# Fitting a minibinder to an aromatic patch with a charged rim

A hydrophobic patch ringed by charges poses two problems at once: a binder must cover the greasy centre closely while offering suitable partners to the polar rim. This site, on an integrase catalytic domain-containing protein from Gammaproteobacteria, posed both to a 72-residue minibinder that approached it with its second and third helices.

Target sequence: MNPFHGRHFQGEIILWAVRWYCKYGISYRELQEMLAERGINVDHSTIYRWVQRYAPEMEKRLRWYWRNPTDLHSWHMDETYIKVKGRWTYLYRAVDQRGHTIDFYLSARRNSKSAYSFLGKIFNTVKKWQIPRVINTDKAATYGHALSRLKREGKCPVDIEHRQMDCSQYLRHEIASF

Starting binder: SAIERFKDRMLEIVRRAKSRREAERAEEEVERMYDDYRERYGASEELRRAFLAVLRFTFQVMIDVSEAEARQ

The predicted pose of the binder on its target:
């Protein structure tokens, strides 16, 4: 069912919601609440499908090679499994401690090679002073292997601390971000 | 506070919109204002909450002006 039935602003609201999610990290829950305040009742899966449909365009337009907050000493990495052009794809995202999305990346696979490619892309594009002291991830080994390889290759500082969040902390962070 | 005064400036820009086109332009302007403020003064949860309130109001204004235009 079209939740905007009889309304003349459907496309713009959808595009704003996707843009705000991708650019500012406004979660699908926050977006759902905003829409509900105006009688537009969408569930989380509908907002997720909007992101699936439009995220590739947003990746191209909203790539943030650098932002200059006053303190950039930690990043949080997350991964979301979304459908893009009929194919299930991982959306990798890096967020600094101040809430800025540093970059995001689409990959068909969730493995250490994709994590290596994503982190390598970021380290190659950010300025040296933007590189964090700490990178926070879930307990999956993909980022550990990727980061170890980048350090060996001299593509990032060897003193970056990799912190793995426990399952409950990581899930809470992911829900708030999504 | 400085963040509350900043929030009020953004809200005023959105409040003045009387058409869909004006609401779209107002949304673009508040995004630019927010981005500039974050770059100058840094991000914070307080600033994020202020911006979220502005975005909530922006939805409201867009819906209201669009429904008003549909009646005309």
């Amino acid at each position: 069912m079209n939740p905007f039935h009889g309304r003349h602003f459907q496309g713009e609201i959808i595009l704003w919601a996707v843009r705000w999610y991708c650019k500012y990290g406004i979660s699908y829950r926050e977006l759902q609440e905003m829409l509900a305040e105006r009688g537009i009742n969408v569930d989380h899966s509908t907002i997720y499908r909007w992101v699936q449909r439009y995220a590739p365009e947003m990746e191209k337009r909203l790539r943030w090679y650098w932002r200059n907050p006053t303190d950039l000493h930690s990043w949080h990495m997350d991964e979301t499994y979304i459908k893009v052009k009929g194919r299930w794809t991982y959306l990798y995202r890096a967020v600094d401690q101040r809430g800025h999305t540093i970059d995001f990346y689409l990959s068909a696979r969730r493995n250490s090679k994709s994590a290596y490619s994503f982190l390598g892309k970021i380290f190659n594009t950010v300025k040296k002073w933007q590189i964090p002291r700490v990178i926070n991830t879930d307990k999956a080994a993909t980022y550990g292997h990727a980061l170890s390889r980048l350090k060996r290759e001299g593509k990032c500082p060897v003193d970056i601390e990799h912190r793995q969040m426990d399952c409950s902390q990581y899930l809470r962070h992911e829900i708030a971000s999504f | 506070s400085a963040i509350e005064r900043f929030k009020d400036r953004m809200l005023e820009i959105v409040r003045r919109a009387k058409s869909r086109r004006e609401a779209e332009r107002a949304e673009e302007e508040v995004e630019r204002m927010y981005d500039d403020y974050r770059e100058r003064y840094g991000a914070s949860e307080e600033l994020r909450r202020a911006f979220l309130a502005v975005l909530r109001f922006t939805f409201q204004v867009m819906i209201d002006v669009s429904e008003a235009e549909a009646r005309q």

Every structure and binding outcome here is a computer prediction, not a measurement. Each round made one edit to the best design so far and was judged against it, and only improvements were carried forward.

## The charged rim

Round 1 tried R20→N, which greatly weakened predicted binding. The binder's R20, on helix 2, had hydrogen-bonded to the backbone of target H8. With asparagine, no reliable complex emerged, so its contacts could not be read. A short, neutral amide may have lacked the reach or charge this edge needed.

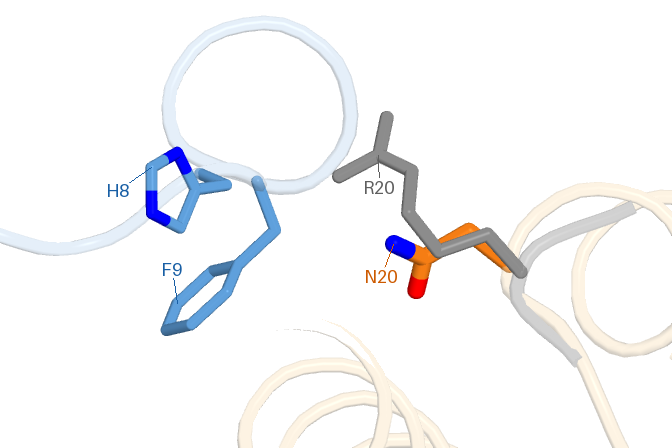
Binder edit R20→N laid onto the earlier pose near target H8 and F9, with the old side chain gray, the new one orange and target residues blue. Here and below, any dashes link polar atoms that lie close in one sampled model; the text counts only contacts that most of the models share.

In round 2, the binder carrying R56→K showed a large loss of predicted affinity. On helix 3, R56 had formed salt bridges with target E33 and E37 while resting against M34. The lysine variant could not be placed with confidence. Since the charge was unchanged, arginine's broad guanidinium group probably mattered for spanning the two carboxylates.

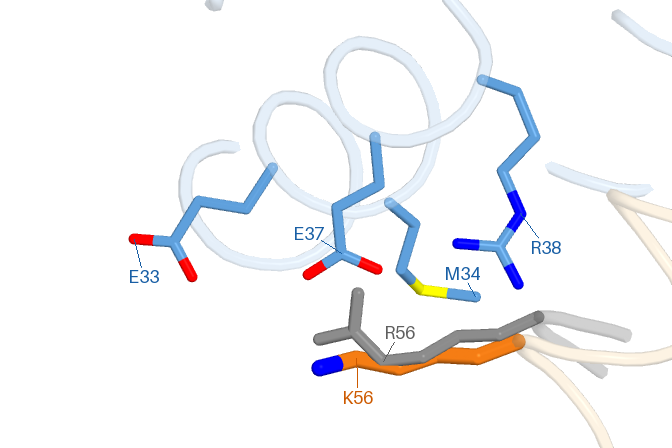
Binder edit R56→K with target E33, M34, E37 and R38.

For E24→S, in round 3, the computed outlook was positive. The binder's E24, on helix 2, had sat close to target E12, acid against acid. Serine only grazed target E12 and W16, and the pose shifted, costing binder R48 its hydrogen bond to the backbone of target G25. Relief of charge repulsion plausibly outweighed that loss. S24 was carried forward.

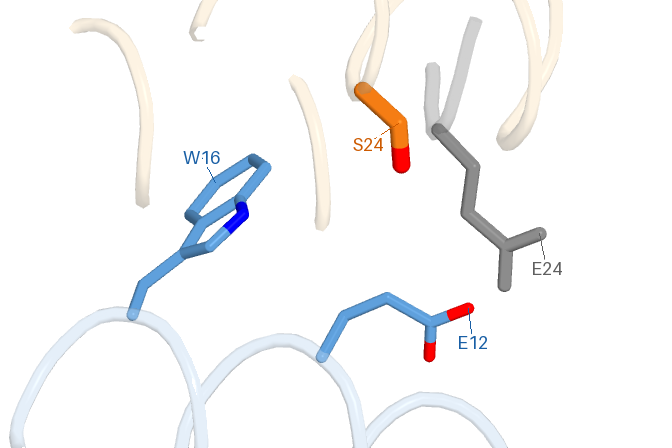
Binder edit E24→S with target E12 and W16.

Round 4 tried D35→E, which weakened modelled binding. On helix 2, D35 had made a salt bridge with target K23, and both hydrogen-bonded to and leaned against target Y24. Glutamate kept the polar links but lost the packing as the pose shifted. Its extra methylene may have spoiled a close fit, despite a new hydrogen bond from binder Q60 to target E37.

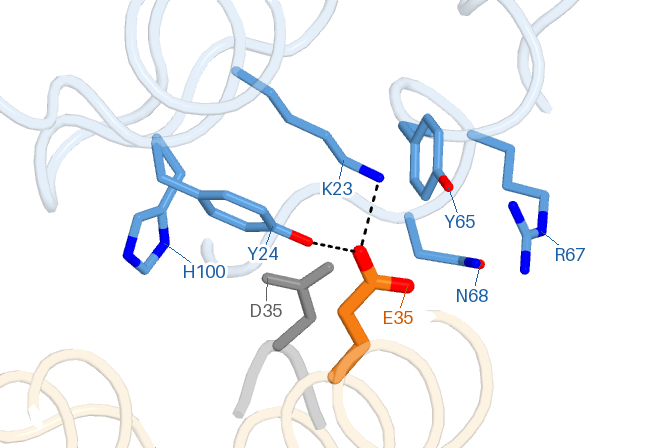
Binder edit D35→E with target residues including K23, Y24 and Y65.

In round 5, the binder carrying R20→K showed essentially no change in predicted affinity. By now R20 had a salt bridge to target E12 as well as its bond to H8, whereas lysine, in a shifted pose, merely brushed target H8, F9 and E12. Read alongside asparagine, this suggested that a long, positive side chain mattered more than those exact bonds. R20 stayed.

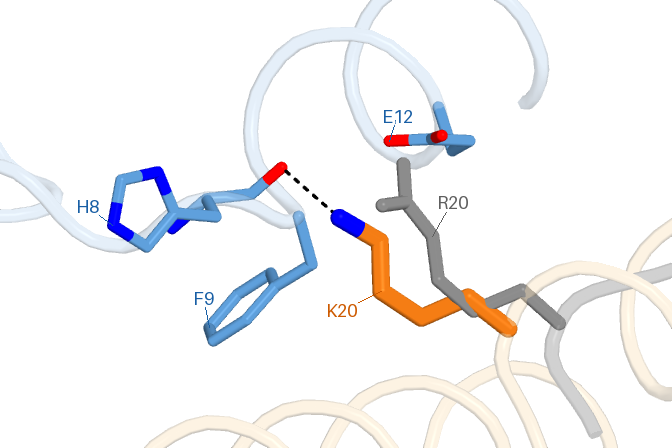
Binder edit R20→K with target H8, F9 and E12.

For E31→D, in round 6, the computed outlook was strongly negative. From helix 2, E31 had paired with target R19 and K23 and hydrogen-bonded to target W20 and Y24. Aspartate gave no dependable pose. It carries the same charge on a chain one carbon shorter, so it probably could not reach this cluster of partners.

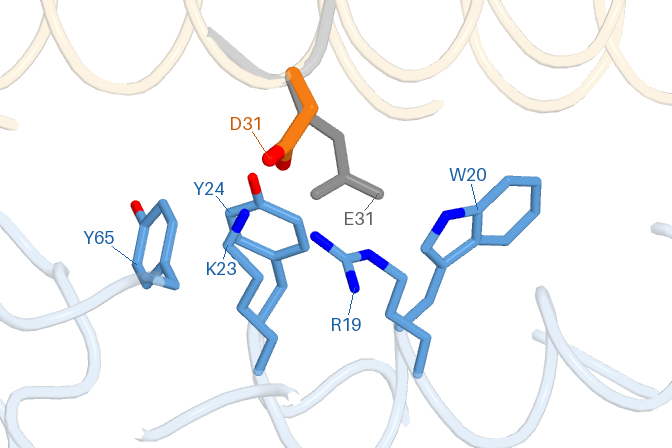
Binder edit E31→D laid onto the earlier pose, near target R19, W20, K23 and Y24.

## The hydrophobic centre

Round 7 tried L55→R, which sharply weakened predicted binding. The binder's L55, on helix 3, had lain against target W20, and the arginine variant had no trustworthy placement. Burying a charge means stripping away its water, a cost this nonpolar spot was unlikely to repay, and arginine's length may also have been hard to accommodate.

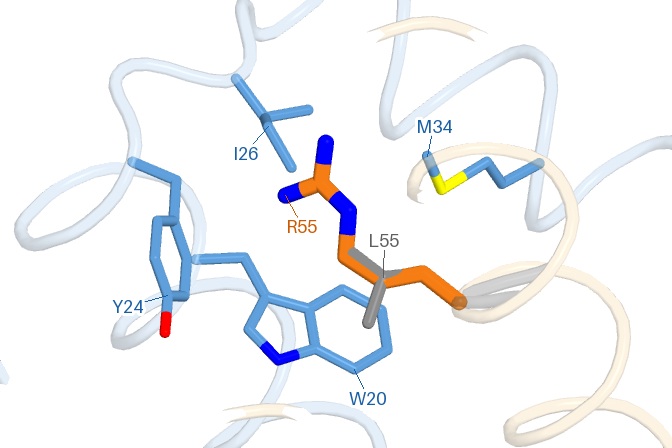
Binder edit L55→R laid onto the earlier pose, near target W20, Y24, I26 and M34.

In round 8, the binder carrying I63→L showed a steep drop in predicted affinity. On helix 3, I63 had touched target F9 and R38; leucine kept R38 but exchanged F9 for I13 and I40. The binder shifted, and its E31, D35 and M62 lost packing against target R19, Y24 and E12, respectively. Moving one methyl branch apparently disturbed the seating of both helices.

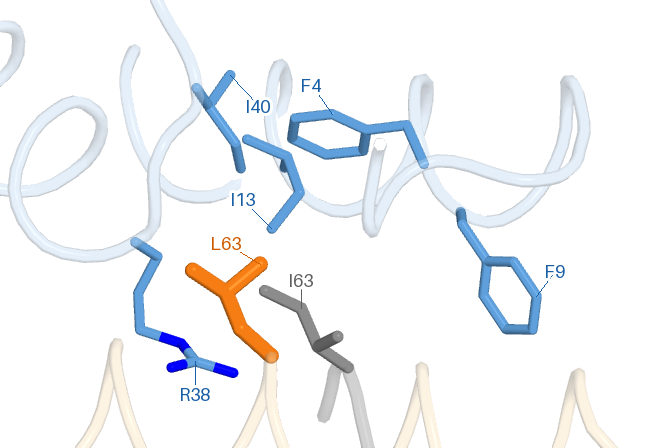
Binder edit I63→L with target residues including F9, I13, R38 and I40.

For F59→M, in round 9, the computed outlook was favorable. The binder's F59, on helix 3, had nestled among target I13, W16, W20, M34 and L35. In an adjusted pose, methionine gave up W16, kept the others and reached target R38. A flexible nonpolar chain may have followed this pocket better than a rigid ring. M59 joined S24 in the best design so far.

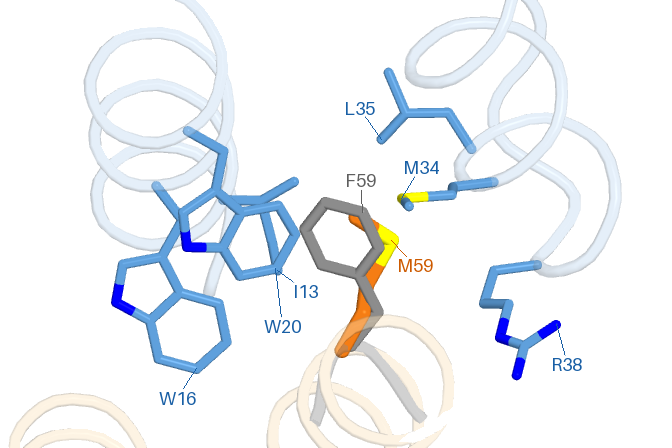
Binder edit F59→M, the old binder laid onto the new pose, among target I13, W16, W20, M34, L35 and R38.

## In and around the target's tryptophans

Round 10 tried E28→R, which left predicted binding about as it was. Neither side chain at this helix 2 position kept up any contact with the target, which probably explained why even a charge reversal mattered so little. E28 stayed.

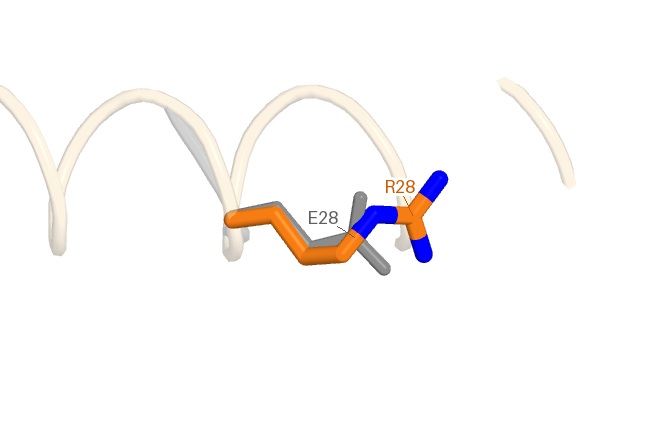
Binder edit E28→R, the old binder laid onto the new pose, with no target residue close enough to draw.

In round 11, the binder carrying M59→E showed a large loss of modelled affinity. Methionine had fitted against target I13, W20, M34, L35 and R38, while glutamate yielded no convincing complex. The two are similar in length, so the likely trouble was a carboxylate in a mostly greasy pocket that had accepted both phenylalanine and methionine.

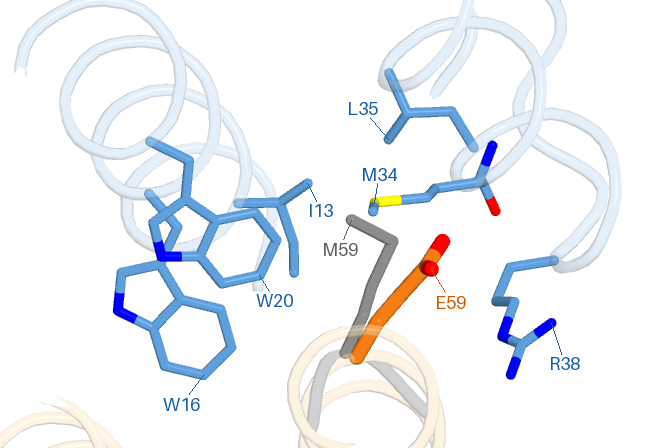
Binder edit M59→E laid onto the earlier pose, near target I13, W20, M34 and L35.

For E31→F, in round 12, the computed outlook was negative. The ring settled against target W20 and Y24 but could not replace glutamate's salt bridges to target R19 and K23 or its hydrogen bond to W20. Among other changes, binder D35 lost its bridge to target K23. Aromatic packing may have offered partial compensation, since the setback was smaller than with aspartate.

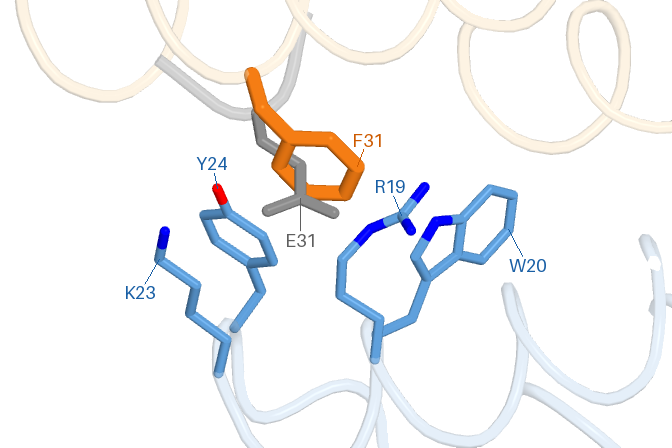
Binder edit E31→F with target R19, W20, K23 and Y24.

Round 13 tried E27→A, which strengthened predicted binding. On helix 2, E27 had pressed against target W16 and W20, with a hydrogen bond to W20 and a salt bridge to R19. Alanine kept only the W16 contact, but the pose shifted: binder D35 gained a hydrogen bond to target Y65, and binder L52 and L55 met target E30 and I26, although some other contacts lapsed. Glutamate's bonds may not have repaid the cost of crowding a charge against the tryptophans. A27 was carried forward with S24 and M59.

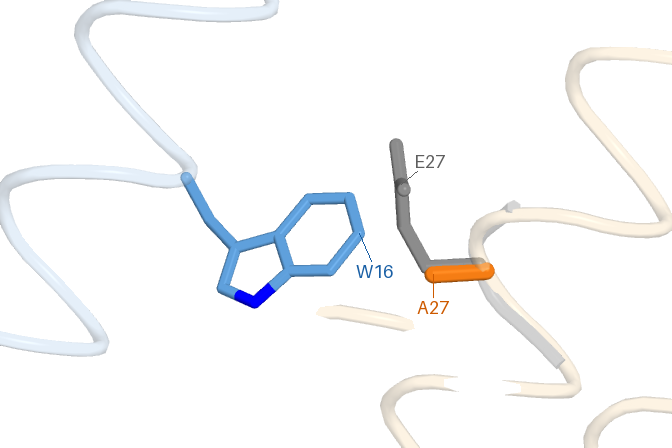
Binder edit E27→A, the old binder laid onto the new pose, beside target W16.

In round 14, the binder carrying E28→I showed about the same predicted affinity as the best design so far. Glutamate now skimmed target W16, and isoleucine made fuller contact with it, but the pose moved and binder D35 lost its bond to target Y65. The changes may have cancelled, or both may have been minor. E28 again stayed.

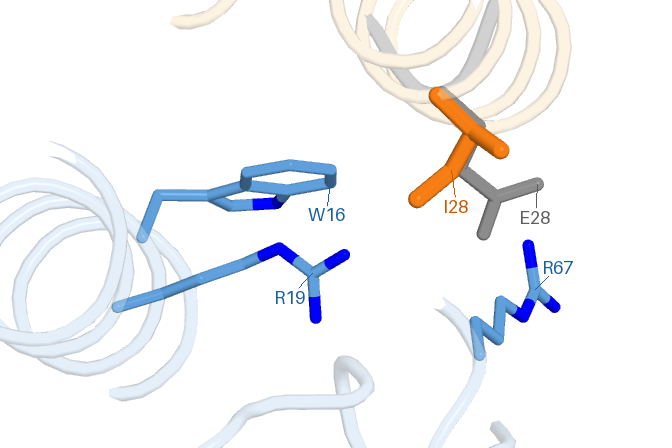
Binder edit E28→I, the old binder laid onto the new pose, near target W16, R19 and R67.

## The flank around target Y24 and I26

For R38→M, in round 15, the computed outlook was neutral. The binder's R38, on helix 2, had only a glancing contact with target Y24 by this stage, and methionine found no lasting partner. There seemed little to gain or lose here, and the edit was not kept.

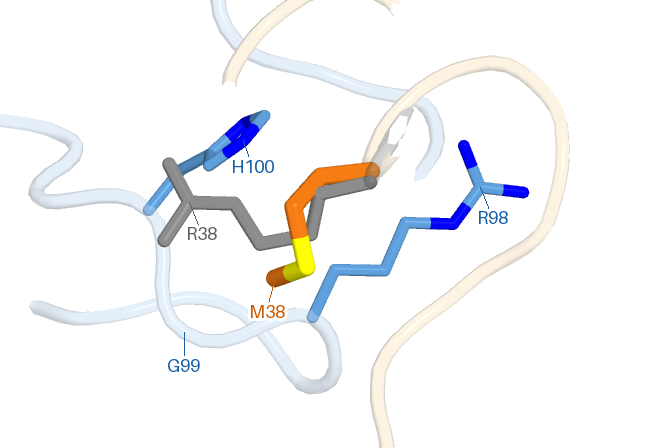
Binder edit R38→M, the old binder laid onto the new pose, near target R98, G99 and H100.

Round 16 tried L52→Y, which left modelled binding roughly unchanged. On helix 3, leucine had rested on target I26 and E30. In a shifted pose, tyrosine lay against target E30 and M34 and hydrogen-bonded to E33, while binder R56 lost its salt bridge to that same glutamate. This looked like an even trade at a spot with room for a ring. L52 stayed.

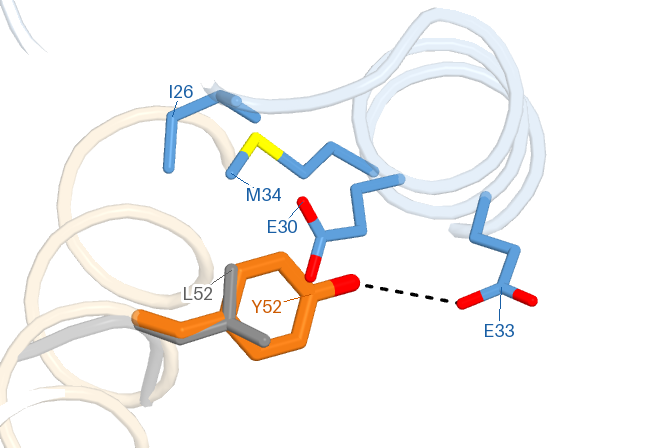
Binder edit L52→Y, the old binder laid onto the new pose, near target I26, E30, E33 and M34.

In round 17, the binder carrying L55→F showed a large fall in predicted affinity. Leucine had contacted target W20 and I26, and phenylalanine added Y24 and M34. Yet the pose moved, and binder D35, R56 and I63 lost their respective links to target Y65, E33 and F9. The ring probably acted as a wedge, gaining local contact at the expense of the wider fit.

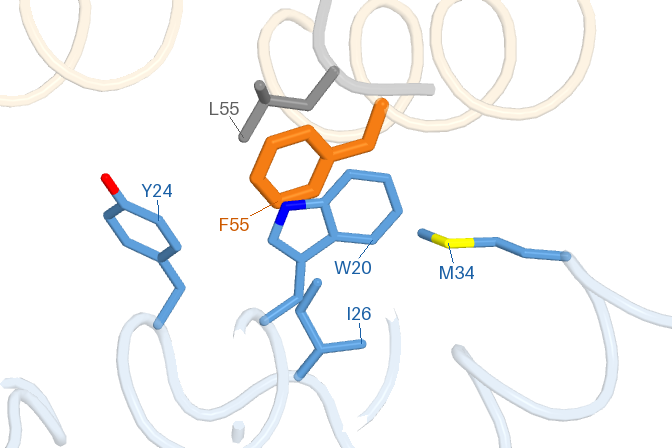
Binder edit L55→F with target W20, Y24, I26 and M34.

For E31→S, in round 18, the computed outlook was strongly negative. Serine still touched target Y24 but made none of glutamate's salt bridges or hydrogen bonds. As the pose shifted, binder Q60 and D64 also lost polar links to target E37 and R38. Like aspartate, serine was probably too short, and it offered neither a charge nor phenylalanine's broad surface.

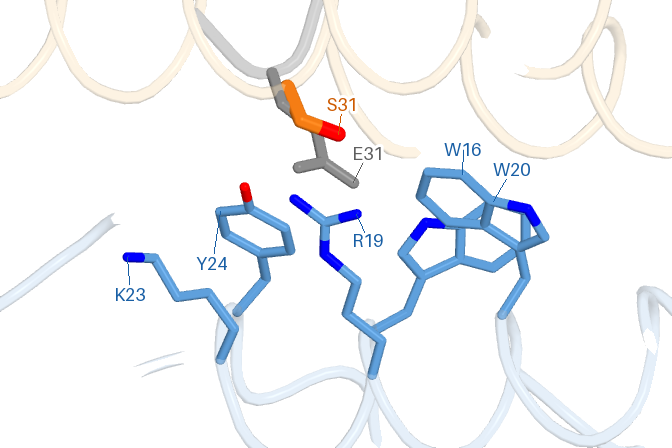
Binder edit E31→S with target W16, R19, W20, K23 and Y24.

## The interface as a whole

The best design overall carried E24→S/E27→A/F59→M, and its predicted binding was far better than that of the start, with a confidently modelled interface.

Final binder: SAIERFKDRMLEIVRRAKSRREASRAAEEVERMYDDYRERYGASEELRRAFLAVLRFTMQVMIDVSEAEARQ

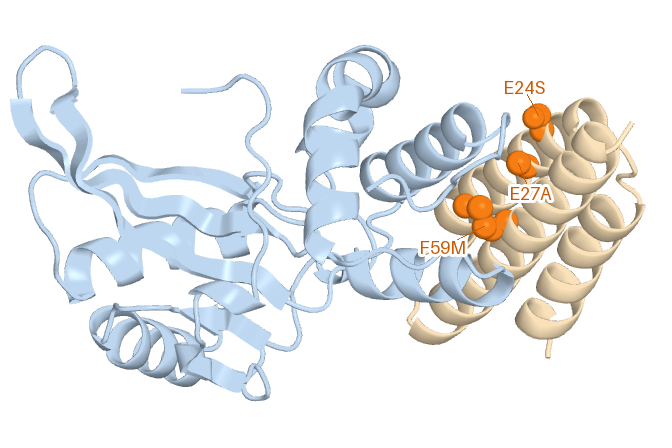
The whole final complex, with the target pale blue, the binder pale orange and the side chains that differ from the start as orange spheres.

At the centre, the predictions favored nonpolar binder side chains of particular shapes: leucine at 55 against target W20 and I26, methionine at 59 among target I13, W20, M34 and L35, and isoleucine at 63 beside target F9. They disfavored a charge at 55 or 59, a ring at 55, and even leucine at 63.

At the rim, they favored complementary charges with suitable reach: binder E31 for target R19 and K23, binder D35 for target K23 and Y24, binder R56 for target E33 and E37, and arginine or lysine at binder position 20. Binder positions 28, 38 and 52 tolerated the edits tried without benefiting. Finally, the predictions favored small, neutral residues at binder positions 24 and 27, avoiding an acid beside target E12 or pressed against the target's tryptophans.